Mutating a nanobody against 6-carboxy-5,6,7,8-tetrahydropterin synthase

The target was a bacterial 6-carboxy-5,6,7,8-tetrahydropterin synthase: MTTSATFSSAHRLHNPSRDEEWNRAVFGKCNNPHGHGHTYGLEVTVEGPIDPEKGWVLDFSELKKIVSERIVKKCDCRNLNTDVDFLEGAIPTAEILAIRFWDELAPRVAPGRLVELVLHETERNKVVYRGGA

The starting nanobody, numbered sequentially along its chain, was: DVQLQESGGGLVQAGGSLRLSCAASGSISSIEYMGWWRQAPGKEREFVARISRKGTTYLADSVKGRFTISIDSAENTLALQMNRLKPEDTAVYYCFALSSRAYWGQGTQVTVSS

Predicted complex (target, then binder):
């Protein structure tokens, strides 16, 4: 099953372990000290039946609730560099966001299997992540 | 914040046993669930087992009857007893903890030789 959500967040791409020249060269305008915003699209695909006798039932409404509570509500209208607990210490690139979102969602949908995350940062930037190599 | 440290991994013959441990420290009073995931080379992470604060357990079908999950509340240590190990159990085993956010350990290698 697949659910989708959107949220709007601010971020700055900045590596504090490197100097200003390195950061400007690597991140360009995304290193602006005042940050910038995106409206992200997130698609979450989960596979596998849930055994009701074991107390594990996951349907579309539960998946939507998990994504909303654990990702959207924490990120929407927030600064990804400072305001999101599971992003502490991370450079909030789309790639790192996808990895961190997977880490938050996968254990919550178990024993269902989190198959794929698709994170749209812009029309031209998307990341597909499947929890592994 | 919660810190997780796995131990007890190693090399074992098929049919053998291992006991994995995960020590939790930091803000552990807010943890609702703890458990184990595993990842074989070139594969996605796979759920193994979890235990709630009240001791309710759930194990993946592939490990039922062979693995037992437990927690020592006095030492804040999660354990996974793995019996009758098979080569397909070879993986890096990750401890996890769930509170308002998810926490993951660094992993411990388990290798089961045929």
């Amino acid at each position: 099953m697949t659910t989708s959500a959107t949220f709007s967040s601010a971020h700055r791409l900045h590596n504090p372990s490197r100097d200003e020249e390195w950061n400007r060269a690597v991140f360009g305008k995304c290193n602006n000290p005042h940050g910038h915003g995106h409206t992200y699209g997130l698609e979450v695909t989960v596979e596998g039946p849930i055994d009701p006798e074991k107390g594990w039932v996951l349907d579309f409404s539960e998946l939507k609730k998990i994504v909303s509570e654990r990702i959207v509500k924490k990120c929407d209208c927030r600064n990804l560099n400072t305001d999101v607990d599971f992003l502490e210490g991370a450079i909030p690139t789309a790639e790192i966001l996808a990895i961190r979102f997977w880490d938050e969602l996968a254990p919550r949908v178990a024993p269902g299997r989190l198959v794929e995350l698709v994170l749209h940062e812009t029309e031209r930037n998307k990341v597909v992540y499947r929890g592994g190599a | 914040d919660v810190q997780l440290q796995e131990s007890g991994g190693g090399l074992v013959q098929a049919g053998g046993s291992l006991r994995l441990s995960c020590a939790a420290s930091g803000s552990i009073s807010s943890i609702e669930y703890m458990g184990w995931w595993r990842q074989a080379p070139g594969k996605e992470r796979e759920f193994v087992a979890r235990i709630s604060r009240k001791g309710t357990t759930y194990l993946a079908d592939s490990v039922k009857g062979r693995f037992t999950i437990s927690i020592d509340s006095a030492e804040n240590t999660l354990a996974l007893q793995m019996n009758r190990l098979k080569p397909e159990d070879t993986a890096v085993y990750y401890c996890f903890a769930l509170s308002s956010r998810a926490y993951w350990g660094q992993g411990t290698q388990v290798t089961v030789s045929s």

All structures and mutation effects here were inferred from computer predictions, and none was measured.

Trial 1 made Y58F, S99V and R101K in the starting design, the first reference. The binder's Y58, in CDR2, lay against target P111. In CDR3, the S99 backbone hydrogen-bonded to target R108, while R101 rested on target D85 and F86 and hydrogen-bonded to the D85 backbone. The mutations were predicted to render the binder far less potent, and no reliable binding pose emerged. Lysine keeps arginine's charge but lacks its broad, flat hydrogen-bonding group, which may have mattered, although any of the three changes could have been responsible.

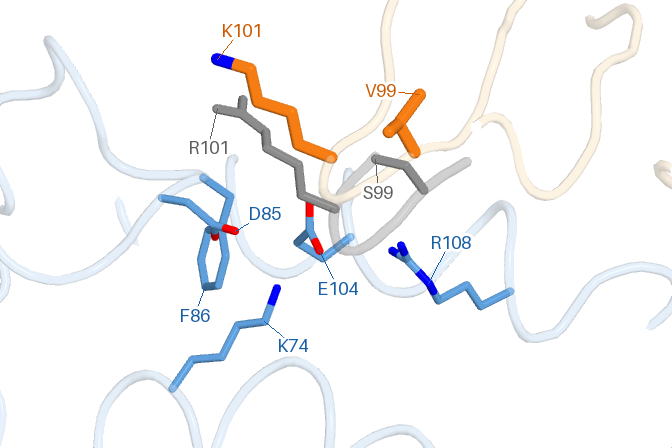
R101K and S99V near target D85, F86 and R108, with old side chains gray, new ones orange and target residues blue. These views use one predicted model apiece and draw its polar contacts as dashes; the discussion ignores those that don't recur across predictions.

Trial 2 made A102V in CDR3, where the alanine touched target E104 and hydrogen-bonded to it through the backbone. The variant was expected to bind far less avidly than the reference and could not be placed with confidence. Valine adds just two methyl groups, so this spot probably had little room to spare.

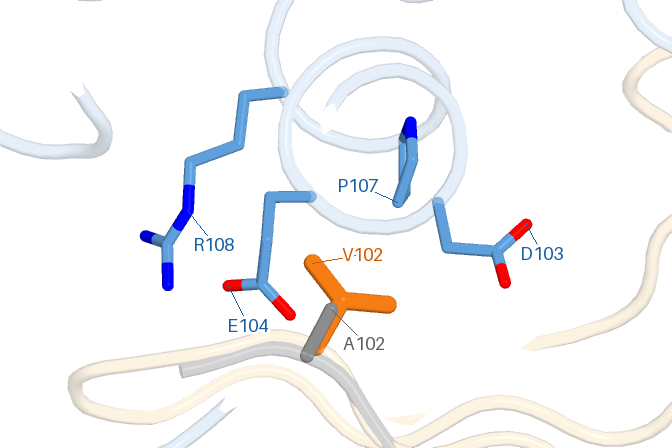
A102V, laid onto the earlier pose, near target E104 and P107.

Trial 3 combined E32A, R101G and A102V. The binder's E32, in CDR1, only grazed target R108, while R101 and A102 met target D85, F86 and E104. Afterward the predicted affinity was far lower, with no dependable pose. A102V had done as much alone, so little could be learned about the other two.

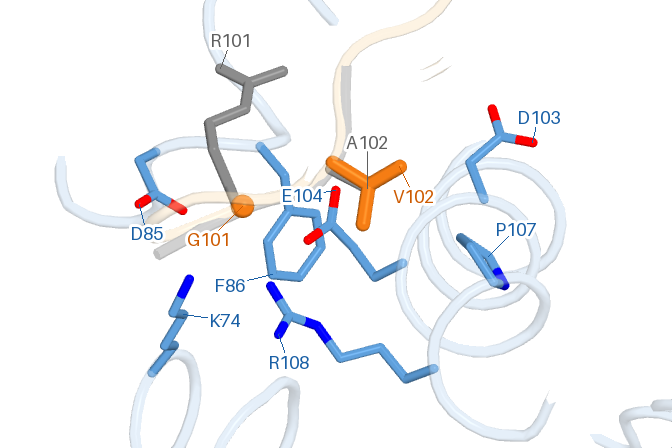
R101G and A102V, laid onto the earlier pose, near target D85, F86 and E104.

Trial 4 made F96Y at the base of CDR3, where the phenylalanine sat against target P107. With tyrosine in place, the modelled binding was far better, and this design became the reference. Y96 still lay on P107, and the binder's framework W104 gained contact with target W102. The added hydroxyl had no evident hydrogen bond to the target. A subtle shift in packing may have helped, but the contacts did not explain so large a gain.

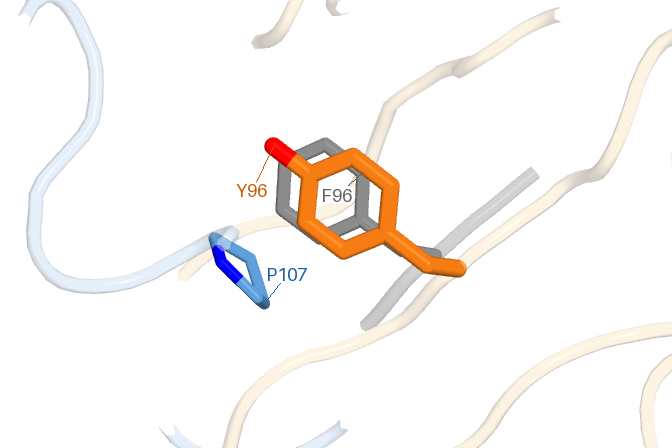
F96Y beside target P107.

Trial 5 made Y58F, L98Y and R101D. The binder's Y58 touched target P111, L98 in CDR3 leaned on target P107 and R108, and R101 lay over target D85 and F86. The set was predicted to leave the binder far less potent than the reference, and no credible pose was found. An aspartate near D85 could be repelled, and tyrosine could crowd the leucine's site, but neither effect was isolated.

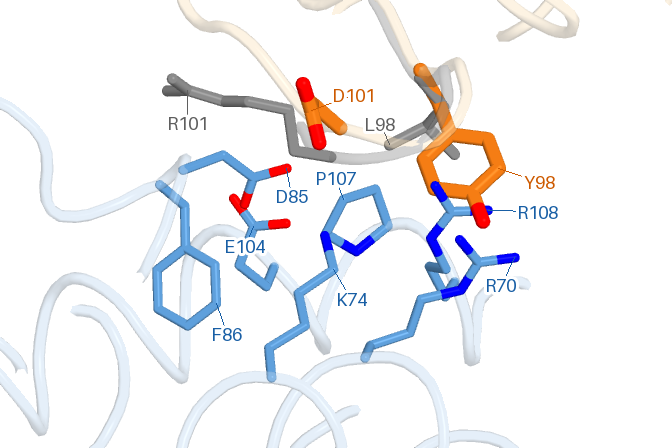
R101D and L98Y, laid onto the earlier pose, near target D85, P107 and R108.

Trial 6 made Y96I, L98Q and R101F, altering both CDR3 residues on target P107 and the arginine on target D85 and F86. This variant was expected to bind far less avidly, and its placement was uncertain. Glutamine brought a polar group to a nonpolar contact, and phenylalanine has no side-chain donor for the D85 backbone. Either might have contributed.

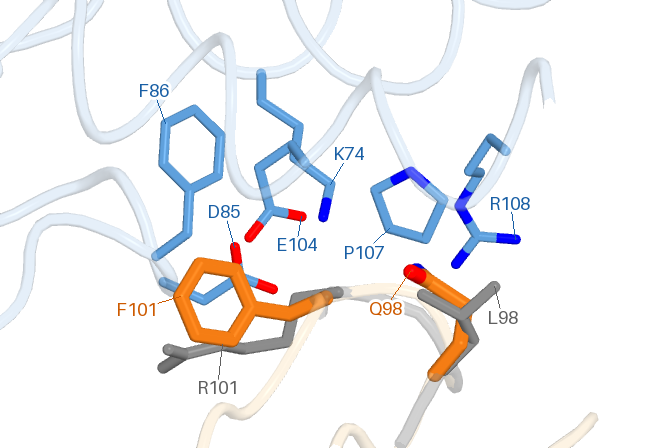
R101F and L98Q, laid onto the earlier pose, near target D85, F86 and P107.

Trial 7 made Y96F, S100E and A102Y. The binder's Y96 met target P107, the S100 backbone hydrogen-bonded to target R70 and K74, and A102 touched target E104. After these mutations the computed affinity was far lower, with no trustworthy pose. The set undid the gain at 96 and put a large ring where even valine had been costly, which could have hidden any effect of the glutamate.

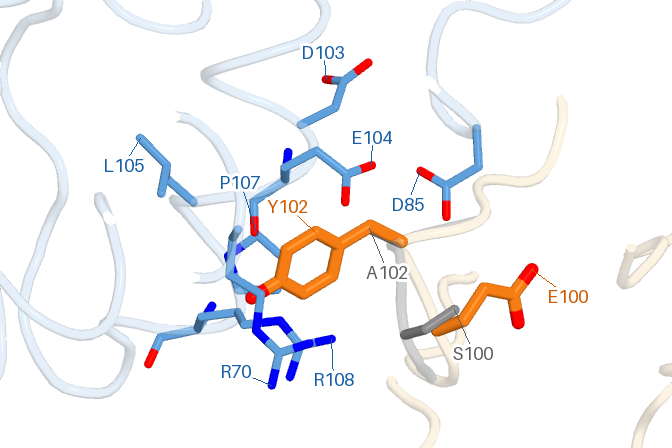
A102Y and S100E, laid onto the earlier pose, near target R70, D85 and E104.

Trial 8 made S100P alone, replacing the serine whose backbone engaged target R70 and K74. With proline there, the binder was predicted to bind worse. The P100 backbone bonded to target R108 instead, while the binder's S99 lost its bond to R108 and framework W37 lost contact with target P107. Proline restricts backbone angles, and it probably bent the loop away from its earlier arrangement.

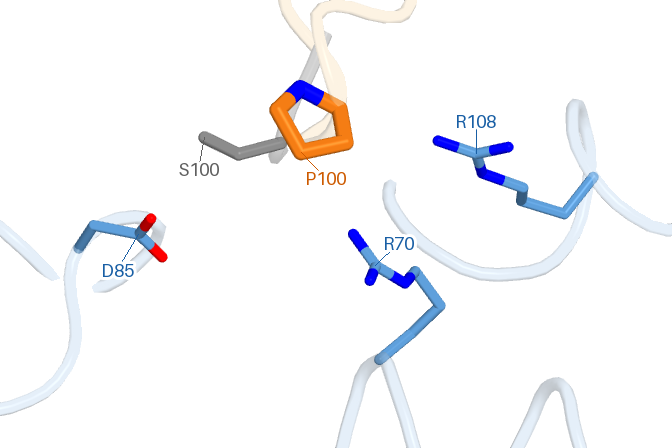
S100P near target R70, D85 and R108.

Trial 9 made Y96I, S99A and S100N. The binder's Y96 rested on target P107, and the two serines made backbone hydrogen bonds, S99 to target R108 and S100 to target R70 and K74. The mutations were predicted to render the binder more potent, and all three were carried into the new reference. I96 kept the P107 contact, and A99 kept the R108 bond, which needs no side-chain hydroxyl. N100 retained the K74 bond, gave up R70 and added a hydrogen bond to target D85. That new bond may have helped, but no mutation could be credited separately.

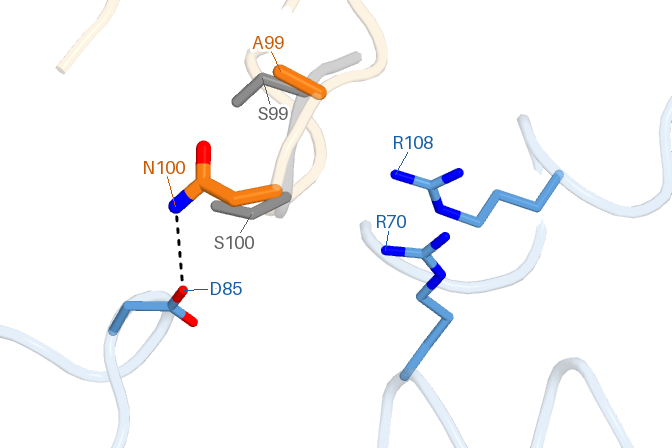
S100N and S99A near target R70, D85 and R108.

Trial 10 made E32L, Y58I and I96V. The binder's E32 brushed target R108, Y58 lay on target P111, and I96 on target P107. The variant was expected to bind about as well as the reference, which was retained. L32 made no consistent contact, while I58 and V96 stayed on their prolines. Smaller aliphatic side chains apparently sufficed against these nonpolar rings.

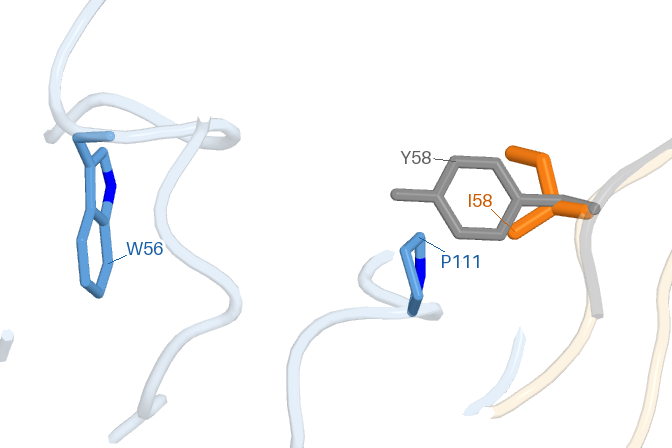
Y58I near target W56 and P111.

Trial 11 made A102K, replacing the alanine beside target E104. After this mutation the predicted affinity was far lower, and no convincing pose remained. Lysine might seem a natural partner for the target's acidic D103 and E104, but lack of space probably outweighed any attraction.

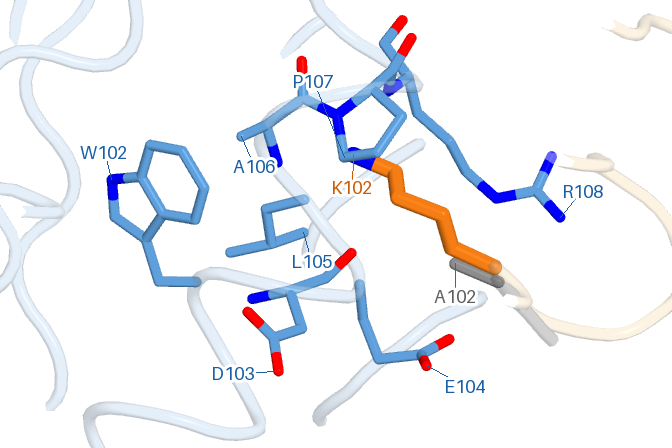
A102K, laid onto the earlier pose, near target D103, E104 and R108.

Trial 12 made L98S, N100F and R101S. The binder's L98 covered target P107 and R108, N100 bonded to target K74 and D85, and R101 lay on D85 and F86. With these in place, modelled binding was far worse and the pose was unresolved. Two small serines offered much less packing surface than leucine and arginine, a plausible but unconfirmed cause.

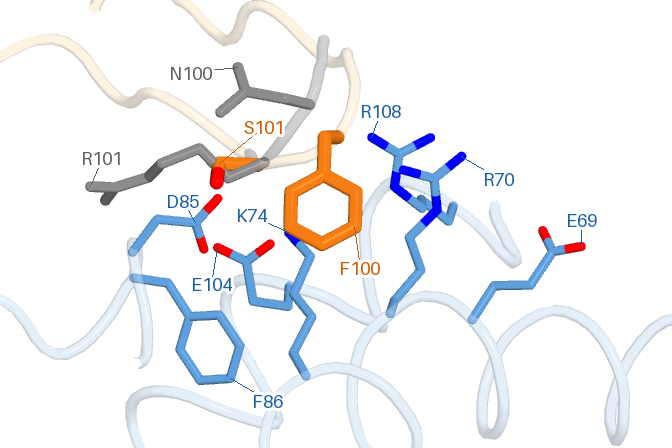
N100F and R101S, laid onto the earlier pose, near target K74, D85 and F86.

Trial 13 made R50T, Y58D and L98K. In the reference, R50 of CDR2 hydrogen-bonded to the backbone of target A110, Y58 touched target P111, and L98 touched target P107 and R108. The mutations were predicted to make the binder far less potent, with no reliable pose. Threonine was probably too short to reach A110, aspartate is a poor partner for a proline ring, and lysine brought like charge toward R108. Their shares could not be separated.

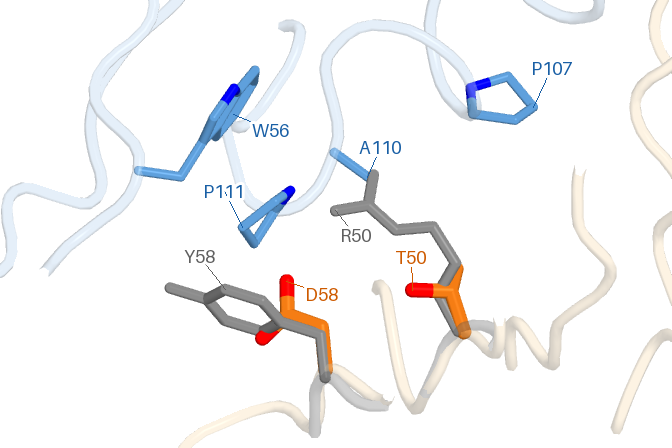
Y58D and R50T, laid onto the earlier pose, near target A110 and P111.

Trial 14 made I96N, A99E and R101Y, changing the binder's contacts with target P107, target R108, and target D85 and F86, respectively. The variant was expected to bind far less avidly, though it retained a pose. N96 scarcely reached P107, E99 kept the backbone bond to R108, and Y101 lay on D85 and F86 without the arginine's hydrogen bond. Elsewhere, the binder's W37 gained contact with target A110, its R45 lost a bond to target Y129, and its D1 left the like-charged target E88. The poorer packing at 96 and the missing bond at 101 were both plausible costs.

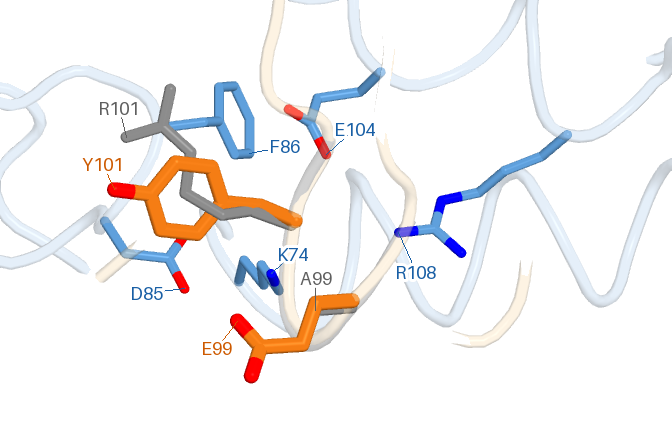
R101Y and A99E near target D85, F86 and R108.

Trial 15 made R50G, Y58D and N100D. The binder's R50 bonded to target A110, Y58 met target P111, and N100 bonded to target K74 and D85. Afterward the computed affinity was far lower, and the binder had no dependable placement. Aspartate at 100 would swap a hydrogen-bond donor for a negative charge beside D85, but the two CDR2 changes might equally have explained the drop.

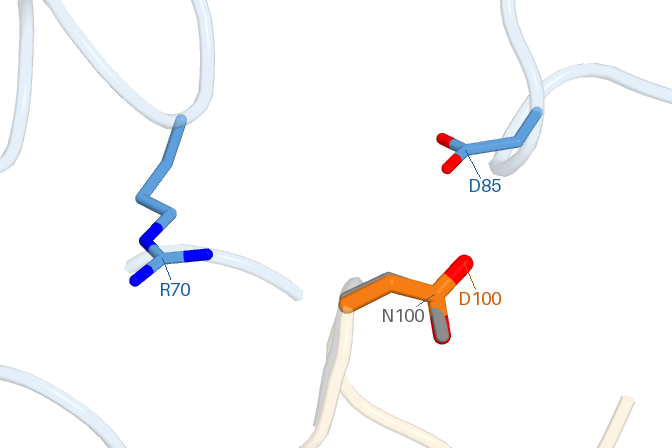
N100D, laid onto the earlier pose, near target R70 and D85.

Trial 16 made A102N at the alanine that touched and bonded to target E104. With asparagine in place, the binder was predicted to bind worse. N102 hydrogen-bonded to target R108 and to the backbones of target D103 and E104, and the binder's R101 gained a backbone bond to R108. However, framework W37 lost its packing on target W102, framework E44 lost its salt bridge to target R113, and the binder's D1 moved from target E88. Accommodating the larger residue seemed to shift the binder, buying local bonds at the expense of framework contacts.

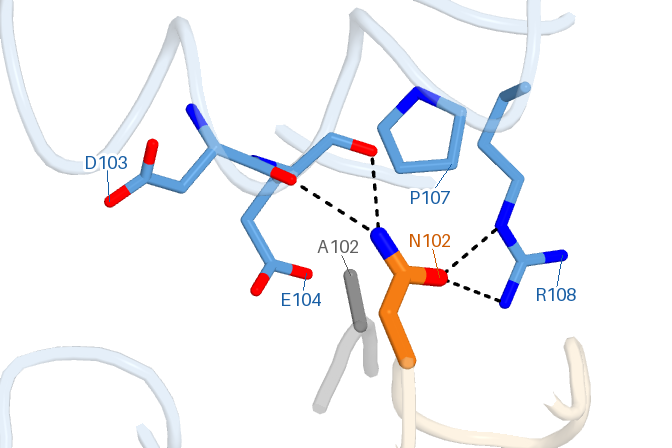
A102N near target D103, E104 and R108.

Trial 17 made Y58I, A99S and N100F. The binder's Y58 touched target P111, A99 bonded to target R108, and N100 to target K74 and D85. The mutations were predicted to leave the binder about equally potent, so the reference stayed. I58 and S99 preserved their contacts, and F100 made backbone bonds to target R70 and K74 but none to D85. The D85 bond therefore looked dispensable, and F100 was unlikely to have caused the drop in trial 12 by itself.

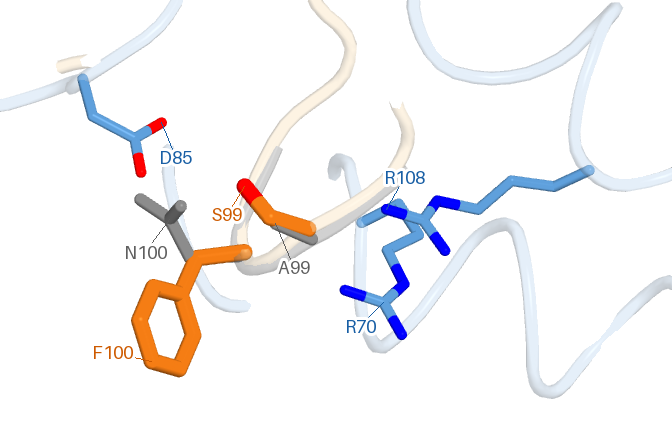
N100F and A99S near target R70, D85 and R108.

The best design was that of trial 9, which differed from the start by F96I, S99A and S100N. It was predicted to bind far better than the start, with moderate confidence in the interface. Its sequence was: DVQLQESGGGLVQAGGSLRLSCAASGSISSIEYMGWWRQAPGKEREFVARISRKGTTYLADSVKGRFTISIDSAENTLALQMNRLKPEDTAVYYCIALANRAYWGQGTQVTVSS

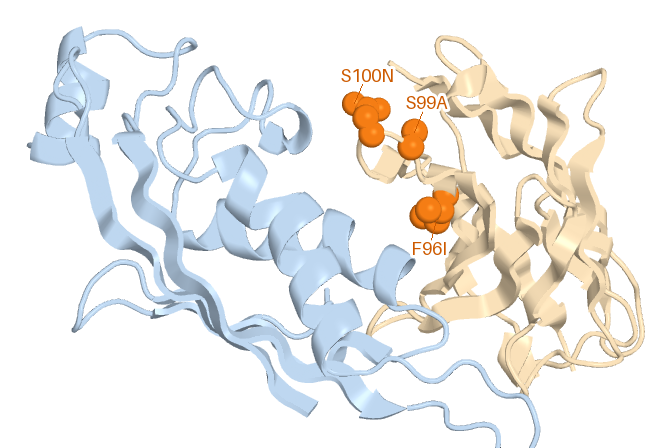
The whole final complex, with the target pale blue, the binder pale orange and the side chains that differ from the start as orange spheres.

Overall, the predictions favored a binder that covered the target's helical W102 to R108 stretch and the adjoining A110 and P111. The binder's W37, R45, F47 and W104, never mutated, supplied much of this packing, with salt bridges from R45 to target D103 and from E44 to target R113. Against the target's prolines, tyrosine, isoleucine or valine served at binder position 96, and tyrosine or isoleucine at 58.

The clearest preference was for the small alanine at binder position 102, where every larger replacement lowered predicted binding. Positions 99 and 100 worked largely through their backbones, accepting serine or alanine at 99 and serine, asparagine or phenylalanine at 100. The predictions also favored keeping L98 on target P107 and R108, R101 on target D85 and F86, and R50 on target A110, though these were only ever changed in combination. They argued against bulk at 102 and proline at 100 and, less directly, against charged or small polar residues on the target's prolines and acidic residues near its D85.